The target is 1,4-dihydroxy-2-naphthoyl-CoA hydrolase from Cyanophyceae.

Target sequence: MGQLKIMTYGRIVRFADTDAAGVVYFANVLNFCHEAYEDALLQKGISLPNIPDFPGLALPIVHTEVDFMAPLACGDHLNISLEPQQIDPSSYQIDYWIMHLKGKKLAAQARTRHICLDIQTRHRCELPPILQAWLSSYAGKD

Starting minibinder: MSAEDDEEARRAAEFWLNSGFSEEEILRELMRVYRRGQRALMKHRKDKELIDLFADHHFLYAEYLETKDEKVLAKALFAGAKLRIRVEKLAQ

Backbone model:
């Protein structure tokens, strides 16, 4: 059986994630997405702070988008799925779907675009092989 | 979604249930439709019907995987067929 399960990152909205109106502060949706991204990498043995196979590289996010479909409140249980896609030798994109379990709704959709830079030269460079392998693990799923 | 589309979705769900497909084959179809729904959402971010149909498919498929309840499978196939029909219309 290939990937027949919907792979998600689960987290519960905390009081600290909300604003005075009691709903998630909009920017924290991106934090939830980044948690899911870090979790997906870690499941393949990749840790962003400790990437010893490519010292001197940075993976900045250079573009983000978020659409909000339903409000999220403290105590809500979220499942976040993602689909990364390599765009070219030095860049990739990740799409996210934030599901609200109890309400059975898609609460938000997000996108981030990432590039690989050499820190010294500040030029784009090729994605490290371990990251390309991670991206390839999602390719061809149709 | 029109009554014609609902009937097409019902026939598609019944086809998958009644034509001798293995569970693995059925689950691959559900996942294929799920991924097509994800891609359609990337392009049609504000389509409320697509959003609702995608969520319905997601939760019924996940429920089937956890419970293995055949009644849930039938509902997941129906929800998946409705999602597929919407995706196909948006692609035209």
């Amino acid at each position: 059986m290939g990937q027949l399960k919907i792979m998600t990152y689960g987290r519960i909205v905390r009081f600290a994630d909300t604003d005075a109106a009691g709903v998630v502060y909009f920017a924290n949706v991106l934090n939830f997405c980044h948690e899911a991204y870090e979790d997906a990498l870690l499941q393949k043995g990749i840790s962003l702070p400790n990437i010893p196979d490519f010292p001197g590289l940075a993976l900045p996010i250079v573009h983000t988008e978020v659409d909000f479909m339903a409000p999220l409140a403290c105590g809500d249980h979220l499942n976040i799925s993602l689909e990364p896609q390599q765009i070219d030798p030095s860049s990739y994109q990740i799409d996210y779907w934030i599901m609200h379990l109890k309400g059975k709704k898609l609460a938000a959709q997000a996108r981030t675009r990432h590039i690989c830079l050499d820190i010294q030269t500040r030029h784009r460079c090729e994605l490290p092989p371990i990251l390309q392998a991670w991206l390839s693990s999602y390719a061809g799923k149709d | 979604m029109s009554a014609e589309d609902d009937e097409e979705a019902r026939r598609a769900a019944e086809f998958w249930l009644n034509s001798g497909f293995s569970e693995e084959e059925i689950l691959r179809e559900l996942m294929r439709v799920y991924r097509r729904g994800q891609r359609a959402l990337m392009k049609h971010r504000k389509d409320k019907e697509l959003i609702d149909l995608f969520a319905d498919h997601h939760f019924l498929y996940a429920e089937y995987l956890e419970t293995k309840d055949e009644k849930v499978l039938a509902k997941a196939l129906f929800a998946g067929a409705k999602l597929r029909i919407r995706v196909e219309k948006l692609a035209q």

All structures and effects described here are computed predictions, judged at the binding interface, and none is measured.

The first variant makes the binder substitutions H58F and L65Q. H58 rests against the target's I6 and M99, while L65 only grazes its L4, K5 and I6. The pair is computed to be favorable and becomes the parent. F58 adds target T8 to its contacts, and Q65 hydrogen-bonds to the backbone of target L4. Better nonpolar packing, the new bond or both may account for the gain.

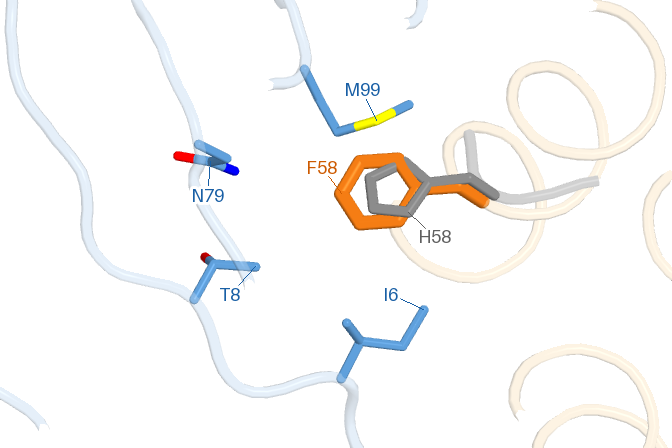
H58F near target I6, T8 and M99, with the old side chain gray, the new one orange and target residues blue. In every panel, a dashed line is a polar contact in that particular model; only those that persist from model to model count as bonds in the text.

Next, M31H replaces a methionine lying against target L4, K5 and I6, and Q65R replaces the glutamine bonded to L4. The prediction is essentially unchanged, so the parent stays. H31 touches only L4, whereas R65 keeps the backbone bond and contacts L4 and I6, possibly compensating.

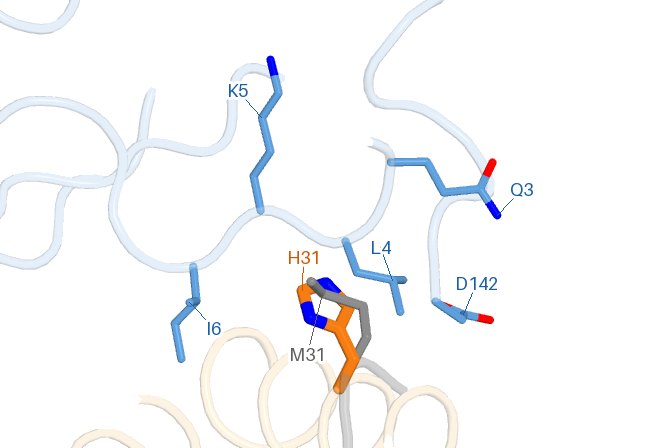
M31H beside target L4, K5 and I6.

Q38L and I51W alter the binder's contact with target W97 and with target M69 and L106, respectively. The result is a large predicted loss. L38 still meets W97, and W51 spreads onto target D67, A108 and Q109. The added contacts do not explain the loss, though tryptophan may be too bulky here.

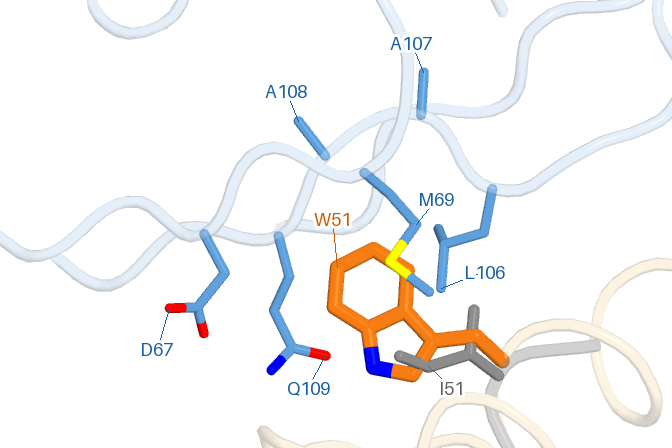
I51W among target D67, M69, L106 and Q109.

R45K changes a loop arginine that forms salt bridges with target D67 and D95 but lies near target R111. It comes with A62K, at a position lacking steady contact. This variant outperforms the parent in silico and replaces it. K45 pairs with target E65 and D67 without the close approach to R111, while K62 touches target I6 and hydrogen-bonds to T8. Either reduced repulsion or the longer reach at position 62 could be responsible.

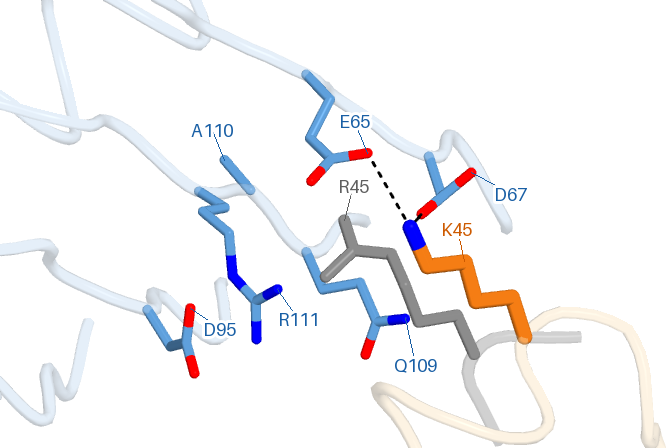
R45K with target E65, D67, D95 and R111.

Q38F and I51L revisit the glutamine on target W97 and the isoleucine on target M69 and L106. They are predicted to destabilize the complex strongly. F38 reaches target E83, which loses its salt bridge with binder R35, and L51 gives up M69. A nonpolar ring may be a poor neighbor for that charged pair.

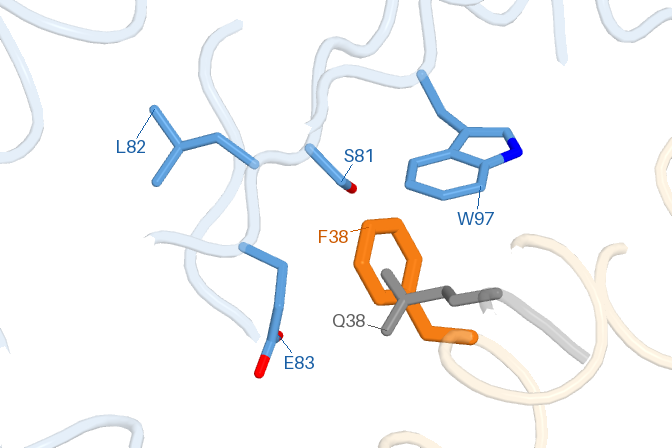
Q38F beside target E83 and W97.

F58M and F59E replace two binder rings, the first touching target I6, T8 and M99, the second target M99, L101, K104 and K105. The variant underperforms in silico. M58 trades M99 for L101, and E59 retains only L101, forming no salt bridge with the lysines. This patch seems to reward broad packing more than opposite charge.

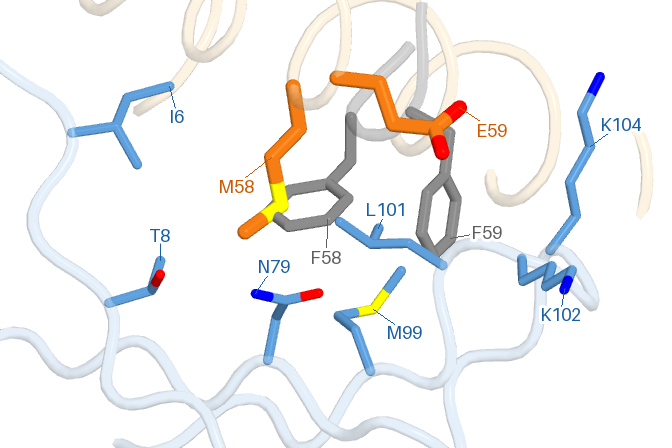
F58M and F59E with target I6, T8, M99 and L101.

M42F enlarges a residue lying on target D95, W97 and Q109, while F58H restores histidine against target I6, T8 and M99. The computed effect is neutral, and neither is kept. F42 extends to target A110 and R111, but H58 holds only M99, so a gain and a loss may cancel.

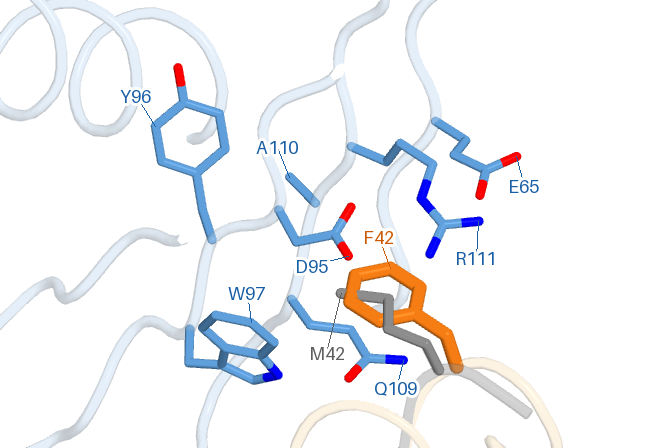
M42F against target D95, W97, Q109, A110 and R111.

E24W changes a glutamate touching target L4, and F59K changes the ring on target M99, L101, K104 and K105. Together they are computed to be highly unfavorable. The binder cannot be placed reliably, so there are no contacts to interpret, although a lysine facing target lysines is a plausible liability.

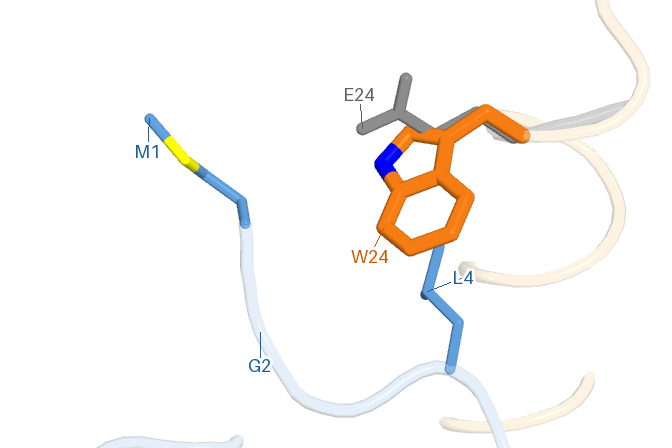
E24W, laid onto the parent's pose, near target M1, G2 and L4.

L41T is paired with M42F. In the parent, L41 touches target L106 and makes a backbone hydrogen bond with Q109, and M42 covers target D95, W97 and Q109. The pair is predicted to stabilize the complex and is carried forward. T41 keeps leucine's contacts and adds hydrogen bonds to W97 and Q109, F42 again reaches target A110 and R111, and binder F54 settles against W97 and L106. The hydroxyl appears well suited to these polar groups, though neither substitution is tested alone.

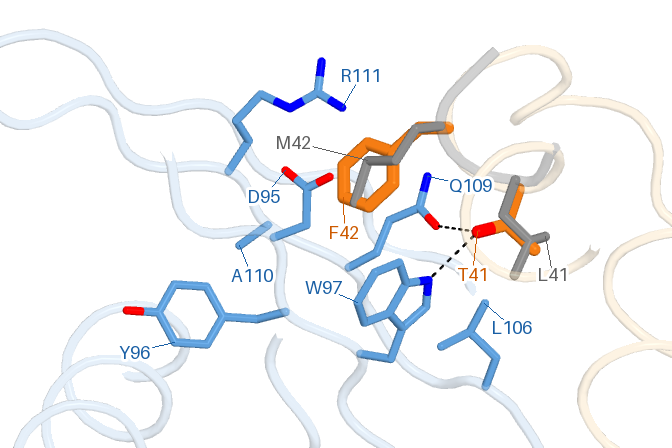
L41T and M42F with target W97, L106, Q109 and R111.

R35N replaces an arginine salt-bridged to target E83 and close to K141. Y61S replaces a tyrosine that touches target I6 and bonds to the L4 backbone. A predicted loss follows. N35 has no steady partner and S61 only brushes I6, suggesting that both are too short, even though binder R39 takes over E83.

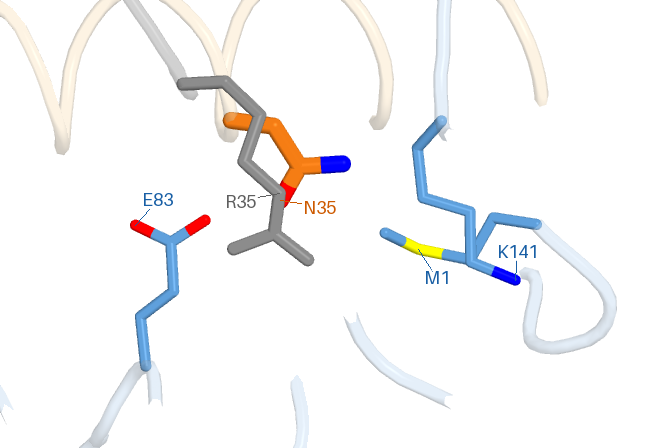
R35N near target E83 and K141.

In the R28V and Y34R variant, the outgoing arginine contacts target L4, and the outgoing tyrosine contacts target I6 and hydrogen-bonds to S81. The combination is computed to be unfavorable. V28 keeps L4 and R34 keeps I6, but the hydrogen bond moves to the backbone of target Q3. Binder L27, M31 and F58 each lose a contact, hinting at a looser fit.

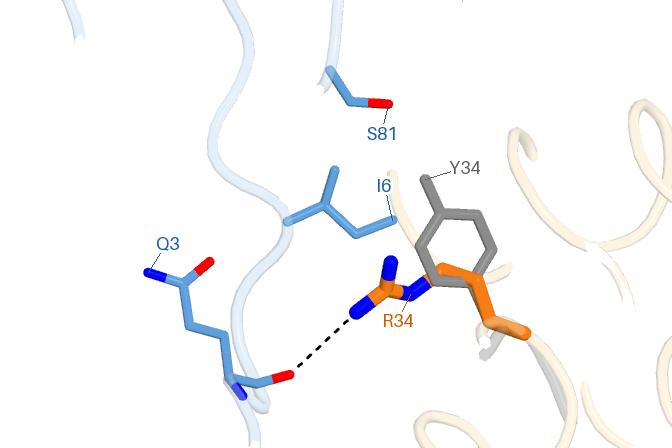
Y34R with target Q3, I6 and S81.

I51R and F54I act on one hydrophobic patch, where I51 meets target M69 and L106 and F54 meets target W97, M99 and L106. They underperform in silico. R51 preserves its partners, but I54 leaves W97 and scarcely reaches the others. Lost aromatic coverage, or a charge on a nonpolar surface, could be the cost.

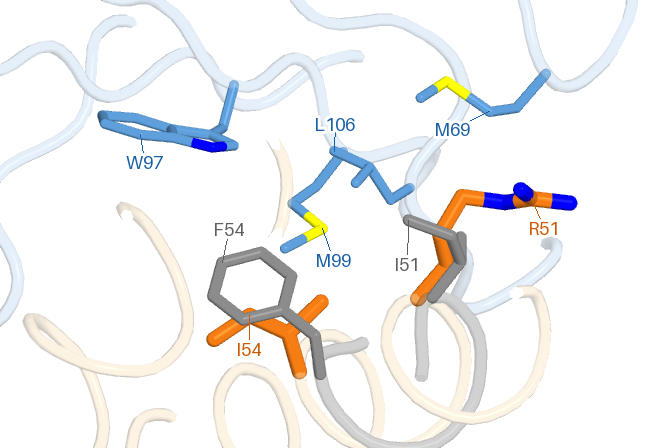
I51R and F54I over target M69, W97, M99 and L106.

R35F and K45R change the binder's salt-bridge partners for target E83 and D67, respectively. The predicted loss is large. F35 lies against target K141 and cannot form the E83 bridge. R45 pairs with target E65 and D67 but again approaches R111, so repulsion may add to the damage.

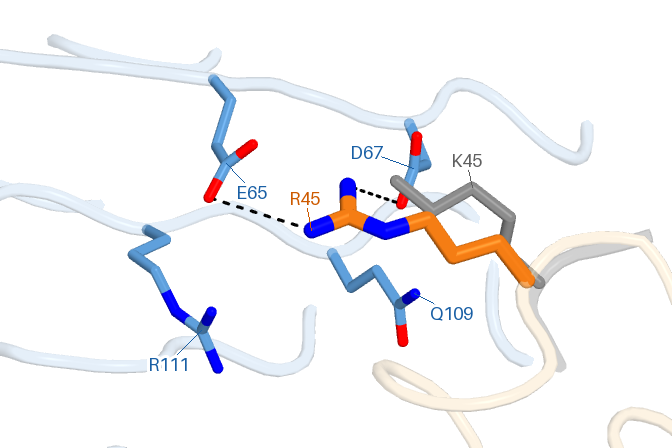
K45R near target E65, D67 and R111.

K45R is tried again with Q38V, altering the contacts with target D67 and W97. This variant underperforms badly in silico. V38 touches target E83 and W97, R45 once more sits near target R111, and binder F54 loses target M99 and L106. The recurrence casts suspicion on arginine, but nonpolar residues at position 38 also recur in large losses.

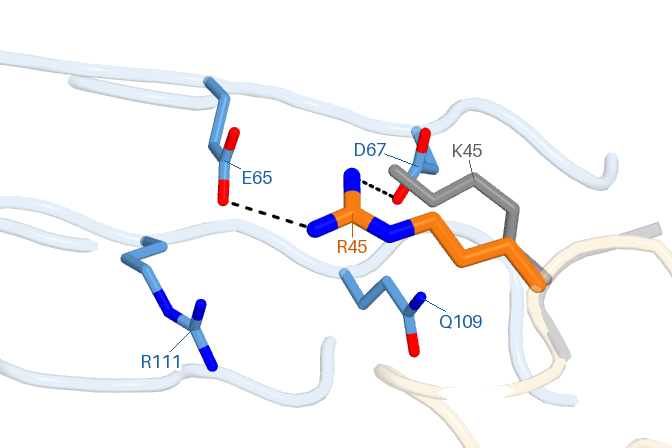
K45R with target E65, D67, Q109 and R111.

L27F enlarges a contact with target L4, and F59Y adds a hydroxyl to the ring nestled among target M99, H100, L101, K104 and K105. They are predicted to destabilize the complex. F27 gains target M1, while Y59 bonds to the H100 and L101 backbone and loses K105. The contacts offer no clear explanation, though the new bonds may not repay the cost of burying a hydroxyl.

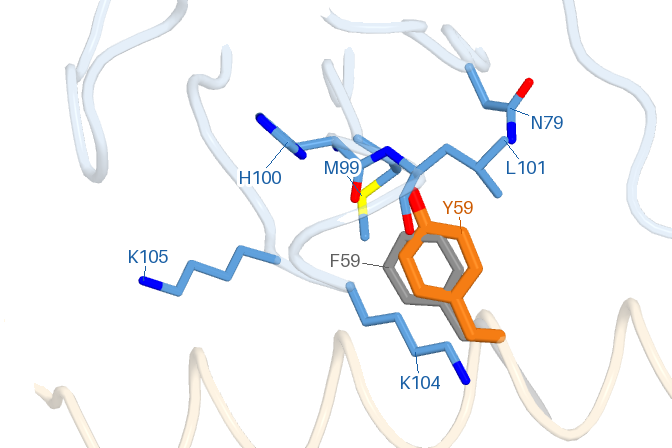
F59Y among target M99, H100, L101, K104 and K105.

Y34V replaces the tyrosine spanning target I6 and S81, and I51M the isoleucine spanning target M69 and L106. The pair is computed to be unfavorable. V34 retains only I6 and M51 only M69, while binder F58 loses target I6 and T8. The original shapes probably seat the helices better.

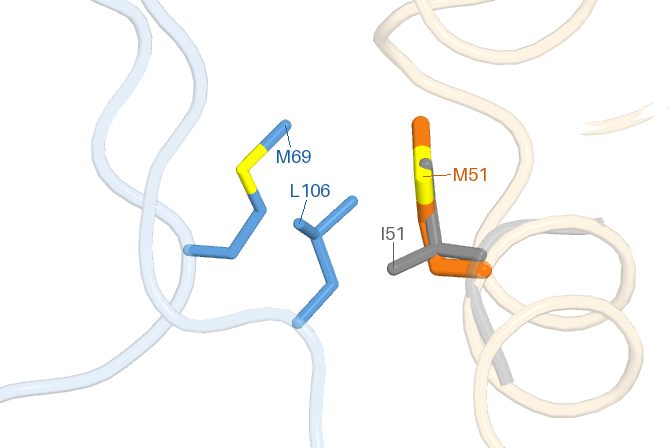
I51M beside target M69 and L106.

R28Y and Q38D change residues resting on target L4 and W97, respectively. The outcome is a predicted loss. Both contacts survive, but D38 brings a negative charge close to target E83, a likely source of repulsion, and binder F54 slips off target M99 and L106.

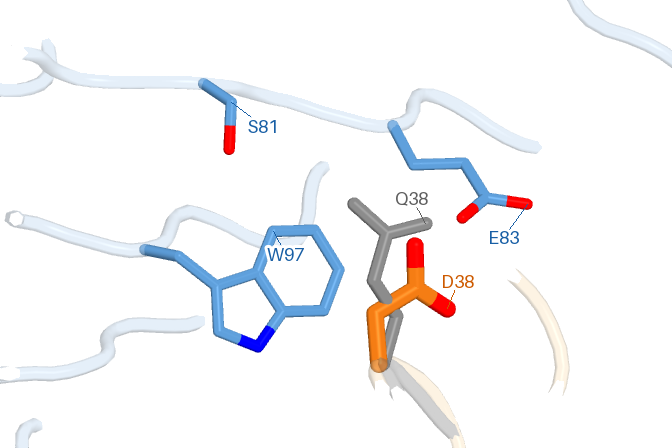
Q38D with target S81, E83 and W97.

K45L replaces the lysine paired with target D67, and Q65R a glutamine that now touches target K5 and I6 and bonds to the I6 backbone. The variant underperforms in silico. L45 makes only glancing contact, and R65 bonds to the backbone of target L4. Since Q65R appeared earlier in a neutral variant, the missing salt bridge is the likelier cause.

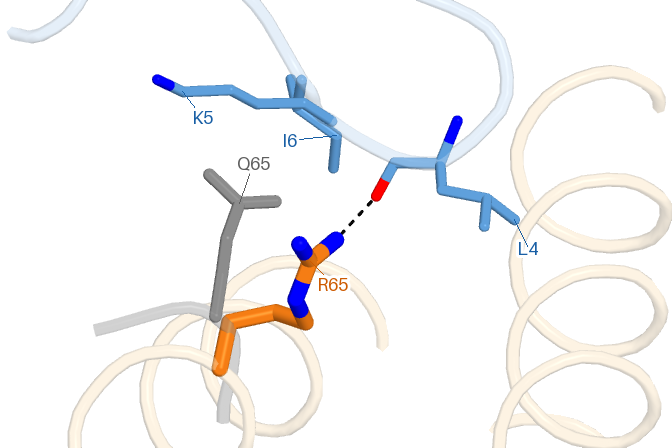
Q65R along target L4, K5 and I6.

A55F enlarges an alanine against target K105, while F58M replaces the ring on target I6, T8 and M99. They are predicted to destabilize the complex markedly. F55 spreads over target M99, L101 and K104 to L106, and M58 exchanges T8 for L101. Elsewhere, binder R35, I51 and F54 lose target E83, M69 and W97, respectively, so the added bulk may shift the whole binder.

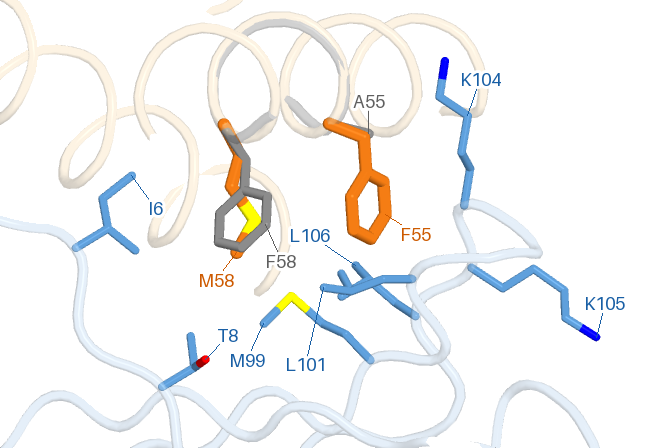
A55F and F58M, with the parent laid onto the new pose, near target I6, M99, L101 and K105.

The best design is the parent established by L41T and M42F, which also carries R45K, H58F, A62K and L65Q. It far outperforms the starting minibinder in silico, and its interface is predicted with confidence.

Final sequence: MSAEDDEEARRAAEFWLNSGFSEEEILRELMRVYRRGQRATFKHKKDKELIDLFADHFFLYKEYQETKDEKVLAKALFAGAKLRIRVEKLAQ

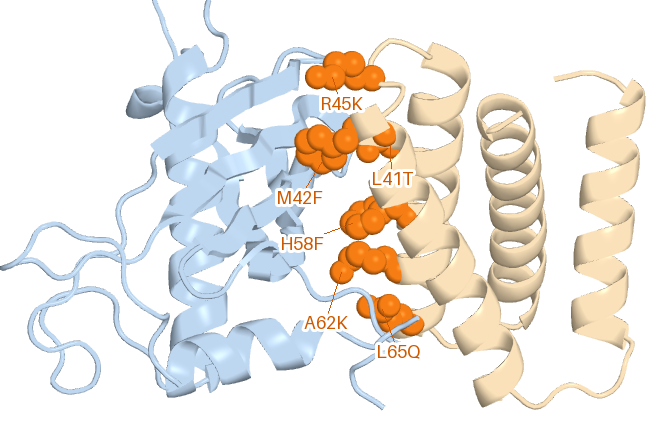
The final complex, with the target pale blue, the binder pale orange and side chains that differ from the start as orange spheres.

The predictions favor a binder that covers the target's I6, M69, W97, M99 and L106 with closely fitted nonpolar side chains: phenylalanines at 42, 54, 58 and 59, isoleucine at 51 and a small alanine at 55. Binder L27, R28, M31, Y61, K62 and Q65 line the target's L4 to I6 stretch, with Y61 and Q65 bonding to its backbone. Other favored polar contacts run from Y34 to target S81, R35 to target E83, T41 to target W97 and Q109, and K45 to target D67. Neutral, polar glutamine is preferred at 38.

Because the substitutions come in pairs, each single preference is an inference. On the binder, the predictions argue against nonpolar or acidic residues at 38, arginine or leucine at 45, bulk at 55, methionine at 58, charge or a hydroxyl at 59, and replacing Y34, R35 or I51. They favor added contacts mainly where the surrounding packing and the bridges to target E83 and D67 stay intact.